Nanobody substitutions against a Rieske domain-containing protein

The target is a Rieske domain-containing protein from Actinomycetes.

Target sequence: MEVRVGSVEDVRRDGCRTVDVNGRRVGVISVGEEFYAISDRCPHMGASMCAGSLSGTLVAAGPHEYVYGKAGRVIRCPWHGWEFDIESGRSLLEPKRVGLKTYRVTQQDGEVVLHV

Starting nanobody, numbered sequentially along the chain: EVQLLESGGGLVQPGGSLRLSCAASGFRFSFFAMSWVRQAPGKGPEWVSGISGDGRYTYYADSVKGRFTISRDNSKNTLYLQMNSLRAEDTAVYYCAKAAAGPEGLEYDYRGQGTLVTVSS

Predicted structure:
Amino acid sequence: MEVRVGSVEDVRRDGCRTVDVNGRRVGVISVGEEFYAISDRCPHMGASMCAGSLSGTLVAAGPHEYVYGKAGRVIRCPWHGWEFDIESGRSLLEPKRVGLKTYRVTQQDGEVVLHV
Amino acid sequence: EVQLLESGGGLVQPGGSLRLSCAASGFRFSFFAMSWVRQAPGKGPEWVSGISGDGRYTYYADSVKGRFTISRDNSKNTLYLQMNSLRAEDTAVYYCAKAAAGPEGLEYDYRGQGTLVTVSS
């Protein structure tokens, strides 16, 4: 099923758009020239993920070495700061236990299209 | 349209201080992570510092840690870099960047001409 989210320009300007799919909120995120879609409901307390913000995080670069990476690819919940990778949907802290469902997003004729 | 307008550069002696500003418009500033990137003459771009969209988390390259402070004012759509204890090797054009991801991880959207910082006796 295809859901039209909006124009590429509008989604890029907003950064994140919430779309309702049969009573479920899906957040469609713009990063650079790419789009990602995640559940908009934070698993902790149900906050809107689109009301949060993007960040990078420290990533391992070797034994006891960390560098700044994932710039703009981490979304942080607005209430309690839970962090998720926007591509995989997995929690940064507890990736095997906590995550956001992800969805496929395409661009078609200047429109952002969510596939559910 | 997206605009990033850097200012605050200049000529300063070693050990001096400067504060850079970046005025942002055309996008929802508080959603996006932001970075400062610098480019010295004849060299490739070097990431200097990053800050989360909400401003609560900051990150620094080892070469500037303890000397530079990134901040943002989301009510004014403005990013800042306070640079203290400046050294000759800090001489570069400084760019404000919207941290955007690409196929290889990090991709920055540089807008405007940047601001030149020259540290010289």
């Amino acid at each position: 099923m295809e859901v039209r989210v909006g124009s590429v320009e509008d989604v890029r300007r907003d950064g994140c758009r919430t779309v309702d799919v049969n009573g479920r909120r899906v957040g469609v995120i713009s990063v650079g020239e790419e789009f990602y879609a995640i559940s908009d409901r934070c698993p902790h307390m149900g906050a809107s993920m689109c009301a949060g913000s993007l960040s990078g995080t420290l990533v391992a670069a070797g034994p006891h070495e960390y560098v700044y990476g994932k710039a703009g690819r981490v979304i942080r919940c607005p209430w309690h700061g839970w962090e998720f990778d926007i591509e995989s949907g997995r929690s940064l802290l507890e990736p095997k236990r906590v995550g956001l469902k992800t969805y496929r997003v395409t661009q078609q004729d200047g429109e952002v299209v969510l596939h559910v | 349209e997206v605009q990033l307008l850097e200012s605050g550069g200049g000529l300063v002696q070693p050990g001096g201080s400067l504060r850079l500003s970046c005025a942002a418009s055309g996008f929802r500033f508080s959603f996006f992570a932001m970075s400062w990137v610098r480019q010295a003459p004849g060299k490739g771009p070097e990431w200097v510092s990053g800050i989360s969209g909400d401003g609560r988390y900051t990150y620094y390259a080892d070469s500037v840690k303890g000397r530079f402070t990134i901040s943002r004012d989301n009510s004014k759509n403005t990013l800042y870099l306070q640079m203290n204890s400046l050294r000759a090797e800090d001489t570069a054009v400084y760019y404000c960047a919207k941290a955007a991801a690409g196929p290889e991880g990090l991709e920055y959207d540089y807008r405007g001409q940047g601001t030149l910082v020259t540290v010289s006796s």

All structures and binding outcomes here are computed predictions, not laboratory measurements.

1. What comes of changing the binder's G to W at position 26 and F to T at position 32? In CDR1, G26 grazes target R13, and F32 rests on target G15 and L54. Prediction: Predicted affinity falls sharply, and no reliable pose emerges. Lost aromatic packing or tryptophan's bulk may be responsible. The starting design remains the current lead.

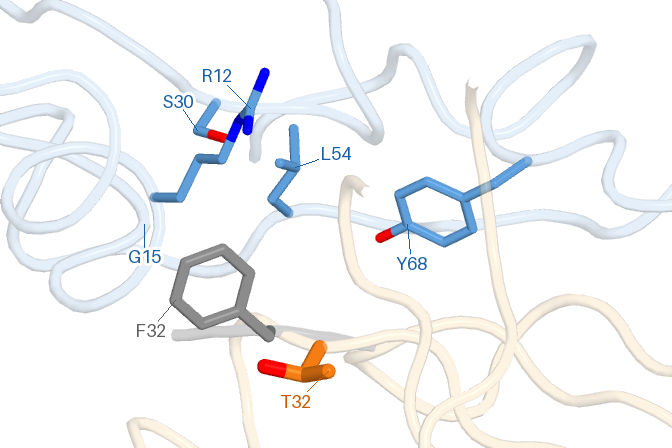
F to T at position 32 near target G15 and L54, with the old side chain gray, the new orange and the target blue. Each close-up shows one of several predicted models, with close polar atoms joined by dashes; the text goes by what most predictions agree on, which may be fewer bonds.

2. What about Y to E at position 57 and Y to Q at position 59? In CDR2, Y57 lies against target R76, and Y59 against target L58 and Y68. Prediction: Predicted affinity decreases, and the pose is uncertain. Flexible polar side chains may cover this surface less well than rings.

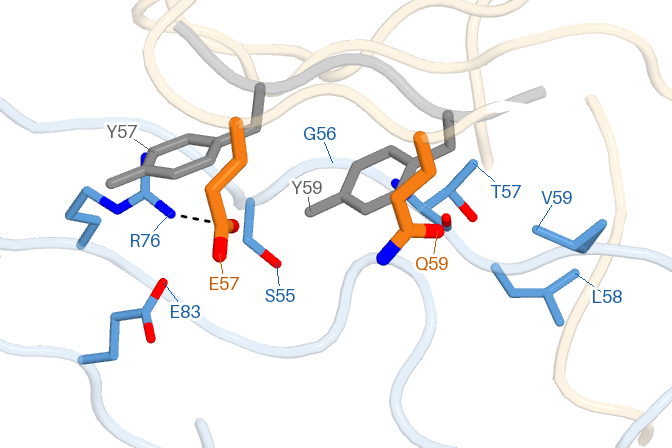
Y to E at position 57 and Y to Q at position 59, near target L58 and R76.

3. How do F to S at position 32 and A to W at position 99 fare? F32 contacts target G15 and L54, while A99 in CDR3 brushes target A71 and G72. Prediction: There is a large fall in predicted affinity, without a dependable pose. Removing F32 is again a possible cause, as is crowding by tryptophan.

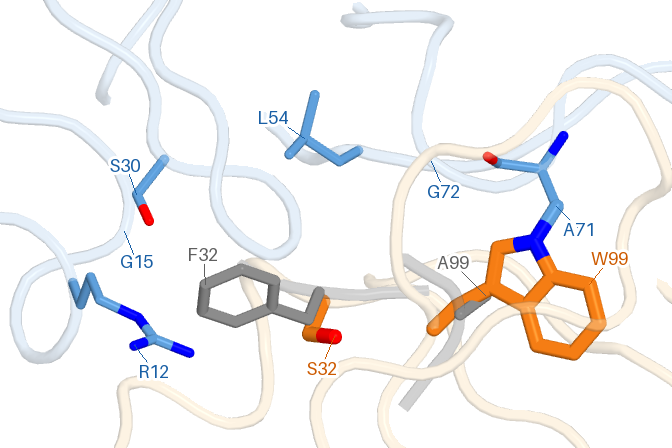
F to S at position 32 and A to W at position 99, near target L54, A71 and G72.

4. What follows from F to Q at position 31 and F to W at position 32? Both phenylalanines touch target G15 and L54, and F31 also nestles among target C16, I29, G52, S53 and I75. Prediction: Predicted affinity falls steeply, leaving no trustworthy pose. Glutamine probably suits this largely nonpolar site poorly, and tryptophan may not fit.

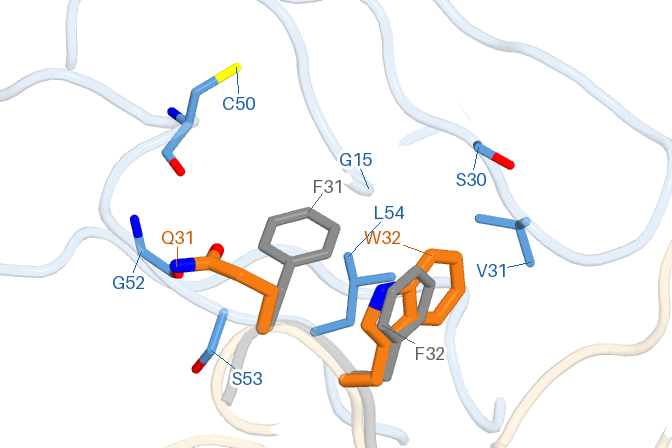
F to Q at position 31 and F to W at position 32, overlaid on the earlier pose near target G15 and L54.

5. What happens with A to F at position 33 and L to G at position 106? A33 in CDR1 meets target S55, while L106 in CDR3 has no lasting contact. Prediction: Predicted affinity is about unchanged, so neither substitution is kept. F33 additionally reaches target Y68, A71 and G72. Binder D54 gains a salt bridge to target R76, but binder R56 approaches that same positive charge, perhaps cancelling the gains.

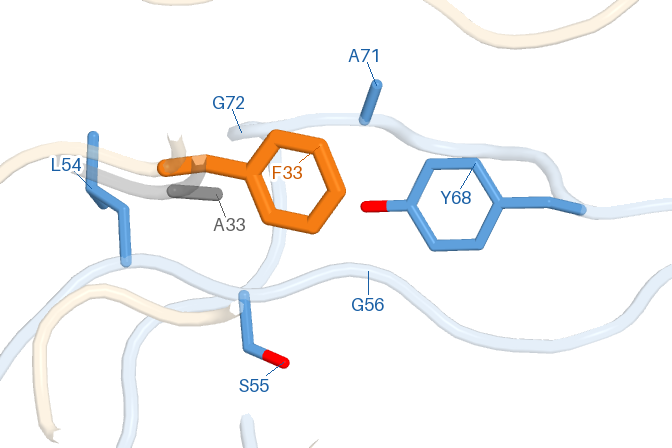
A to F at position 33, near target S55, Y68, A71 and G72.

6. What about A to P at position 99 and Y to F at position 108? In CDR3, A99 skims target A71 and G72, and Y108 makes no stable contact. Prediction: Predicted affinity rises greatly, and this mutant becomes the current lead. P99 settles against both target residues, F108 meets target A71, and binder A101 reaches target V31 and Y36, although CDR2 loses backbone hydrogen bonds. Proline's rigidity and the removal of a hydroxyl may together seat CDR3 better.

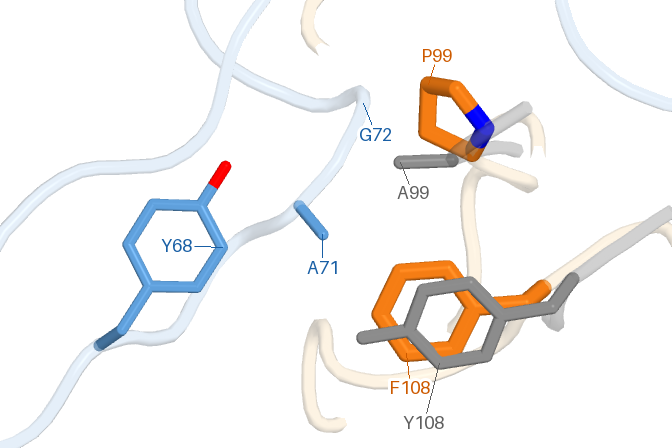
A to P at position 99 and Y to F at position 108, near target A71 and G72.

7. How do G to S at position 102 and L to H at position 106 fare? In the current lead's CDR3, G102 grazes target R73, and L106 now lies on target Y68 and G69. Prediction: Predicted affinity decreases sharply. S102 still grazes target R73, H106 only brushes target Y68, and binder G105 loses its backbone hydrogen bond to target K70. Either substitution could disturb the loop's shape.

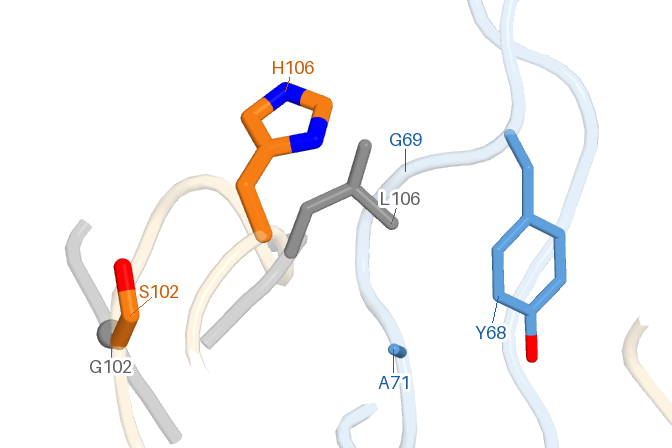
G to S at position 102 and L to H at position 106, with target Y68 and G69.

8. What if L to H at position 106 comes with A to Y at position 100? L106 rests on target Y68 and G69, while A100 lightly touches target V31, G32, A71 and G72. Prediction: Predicted affinity increases, and both substitutions enter the current lead. Y100 lies against target G32 and E33, while H106 has no steady partner. The new ring plausibly outweighs the lost leucine packing.

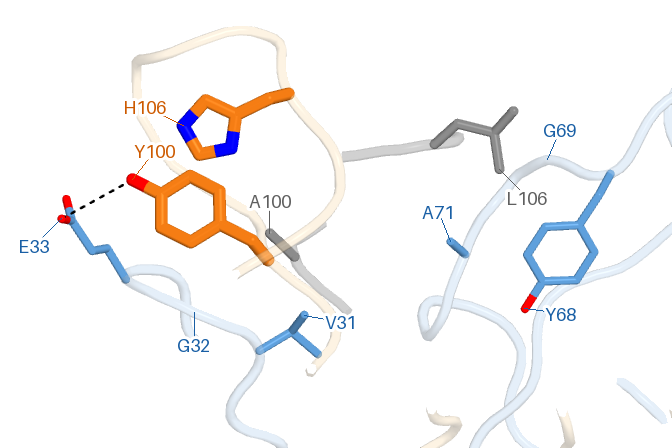
A to Y at position 100 and L to H at position 106, with target G32, E33 and Y68.

9. What comes of F to N at position 31 and S to D at position 35? In CDR1, F31 fills the site around target I29, L54 and I75, and S35 skims target Y68. Prediction: Predicted affinity falls a long way, with no reliable pose. Lost hydrophobic packing would fit mutant 4 too, though burying aspartate could also be costly.

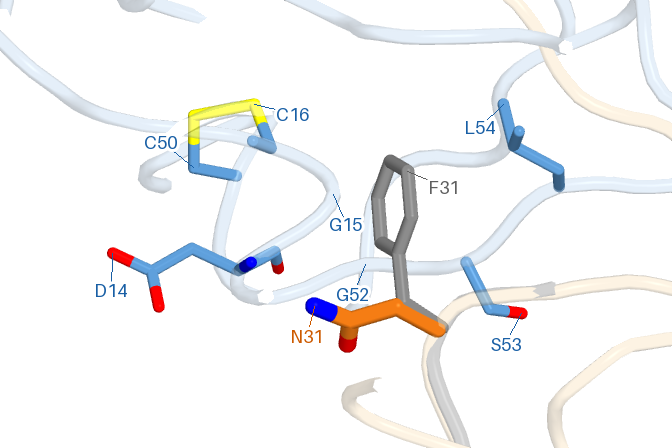
F to N at position 31, overlaid on the earlier pose near target C16 and L54.

10. What happens with G to H at position 26 and Y to G at position 57? G26 brushes target R13, and Y57 leans on target R76. Prediction: A rise in predicted affinity makes this mutant the current lead. H26 still only brushes target R13, and G57 has no lasting contact. Target R76 loses a hydrogen bond with binder Y59 but forms a salt bridge with binder D54. Removing the ring may make room for that pairing.

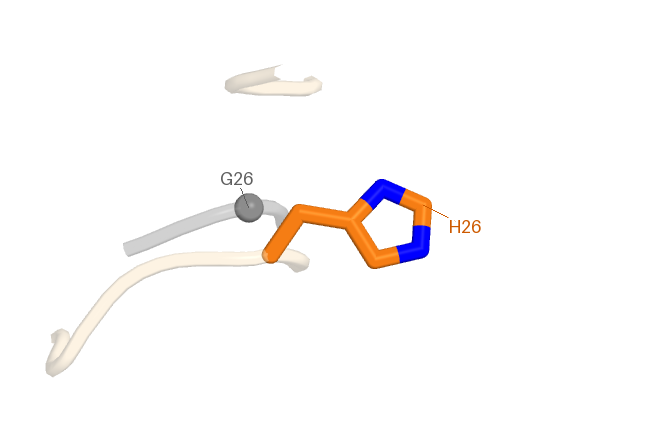
G to H at position 26, with no target residue close enough to draw.

11. What about G to K at position 53 and P to A at position 103? G53 in CDR2 shares a backbone hydrogen bond with target L54, and P103 in CDR3 touches target E33. Prediction: Predicted affinity decreases greatly, and the pose is unresolved. Lysine may obstruct the close backbone approach, while alanine may loosen CDR3.

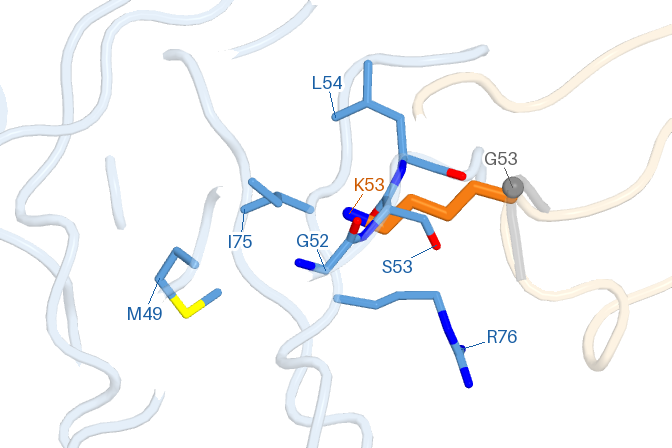
G to K at position 53, overlaid on the earlier pose near target S53 and L54.

12. How do R to L at position 28 and D to K at position 54 fare? R28 in CDR1 hydrogen-bonds to the backbone of target R13, D14 and C50, and D54 pairs with target R76. Prediction: Predicted affinity falls steeply, without a dependable pose. Leucine's side chain cannot hydrogen-bond, and lysine probably repels target R76.

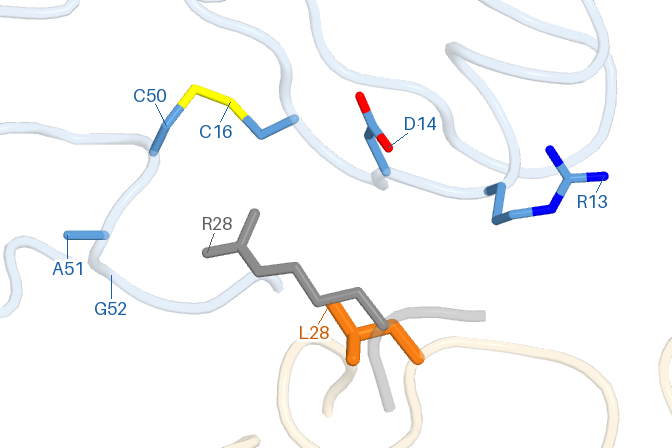
R to L at position 28, near target R13, D14 and C50.

13. What if R to L at position 28 accompanies P to S at position 99? R28 bonds to target R13, D14 and C50, and P99 sits on target G72. Prediction: Again predicted affinity decreases sharply, and no convincing pose appears. Lost hydrogen bonds, a slacker CDR3 or both could explain it.

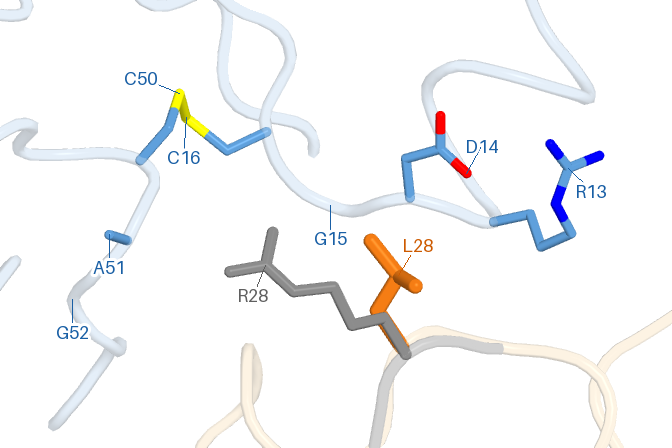
R to L at position 28, overlaid on the earlier pose near target D14 and C50.

14. What follows from R to N at position 28 and A to K at position 101? R28 engages target R13, D14 and C50. A101 touches target V31 and pairs its backbone with target E33 and E34. Prediction: Predicted affinity falls. N28 loses the bond to target C50 but retains the others, while K101 loses the contact with target V31 and the bond to target E34. Asparagine may be too short and lysine too bulky.

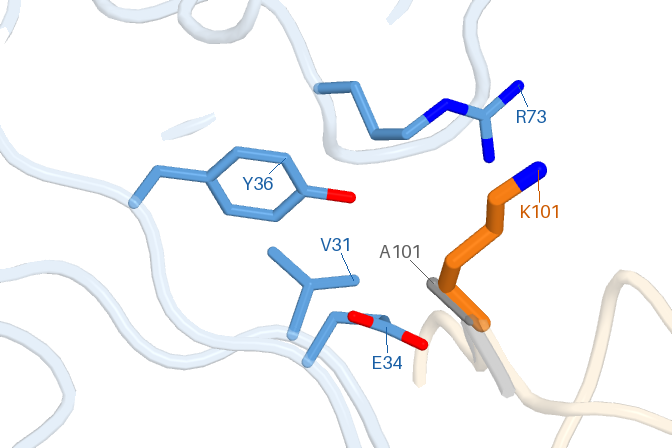
A to K at position 101, near target V31 and E34.

15. What about G to A at position 53 and R to N at position 56? In CDR2, G53 bonds to the backbone of target L54, and R56 grazes target R76. Prediction: A large decrease in predicted affinity accompanies a shifted pose. A53 bonds to target S55 instead, N56 makes no stable contact, and binder D54 loses its bond to target S53. As in mutant 11, position 53 may lack room for a side chain.

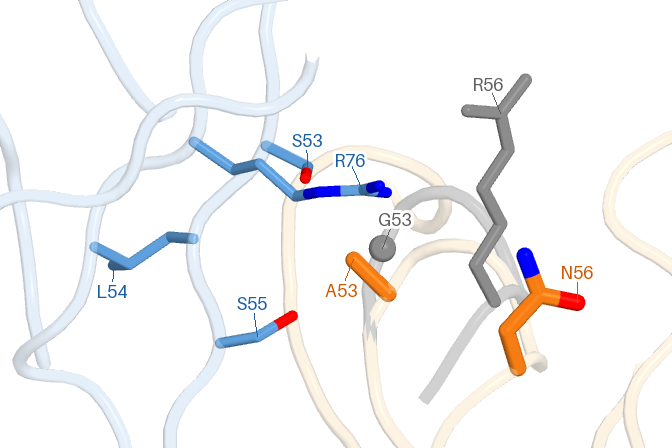
G to A at position 53 and R to N at position 56, near target L54, S55 and R76.

16. What happens with A to K at position 33 and P to A at position 99? A33 contacts target S55, and P99 target G72. Prediction: Predicted affinity falls heavily, and the binder shifts. K33 additionally reaches target G56 and Y68, but A99 disengages, and binder Y100 and A101 lose contacts. An unseated CDR3 probably outweighs lysine's gains.

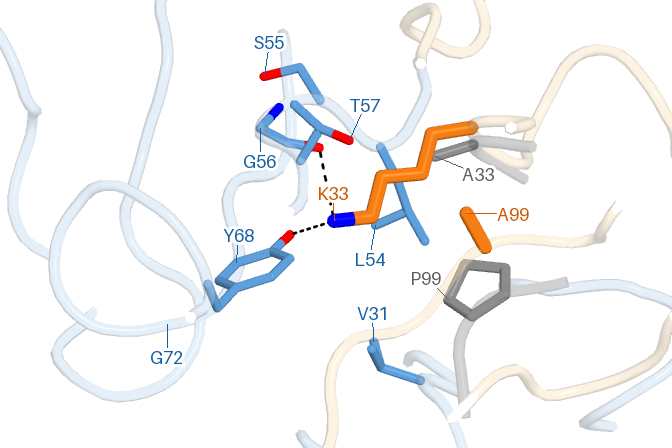
A to K at position 33 and P to A at position 99, near target S55, Y68 and G72.

17. How do P to G at position 99 and Y to A at position 100 fare? P99 meets target G72, while Y100 covers target G32 and E33 and bonds through its backbone to target R73. Prediction: Predicted affinity decreases. G99 just brushes target G72, and A100 only skims target V31, A71 and G72. The loop probably loses both stiffness and packing surface.

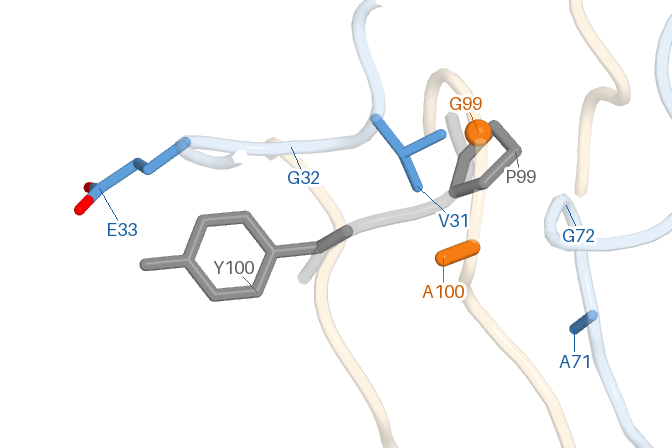
P to G at position 99 and Y to A at position 100, near target G32, E33 and G72.

The best design is mutant 10, with predicted affinity far above the start. It carries H26, G57, P99, Y100, H106 and F108.

Final sequence: EVQLLESGGGLVQPGGSLRLSCAASHFRFSFFAMSWVRQAPGKGPEWVSGISGDGRGTYYADSVKGRFTISRDNSKNTLYLQMNSLRAEDTAVYYCAKPYAGPEGHEFDYRGQGTLVTVSS

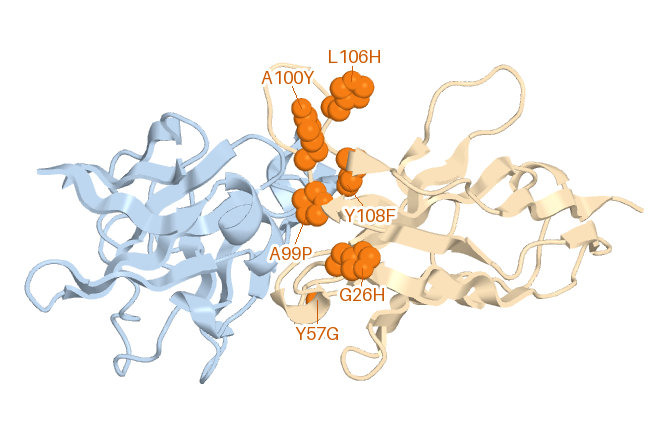
The final complex, with the target pale blue, the binder pale orange and changed side chains as orange spheres.

Because substitutions come in pairs, each position's role is an inference. The predictions favor a binder with phenylalanines at 31 and 32 against the patch around target L54, and arginine at 28 to reach the target backbone. In CDR2, they favor glycine at 53 for close approach, aspartate at 54 facing target R76, and tyrosine at 59 over target L58 and Y68. In CDR3, they favor rigid P99 and aromatic F108 beside target A71 and G72, with aromatic Y100 and small A101 along target V31 to E34. They disfavor polar replacements for the CDR1 phenylalanines, shorter side chains at 28, any side chain at 53, lysine at 54 or 101, and giving up proline at 99.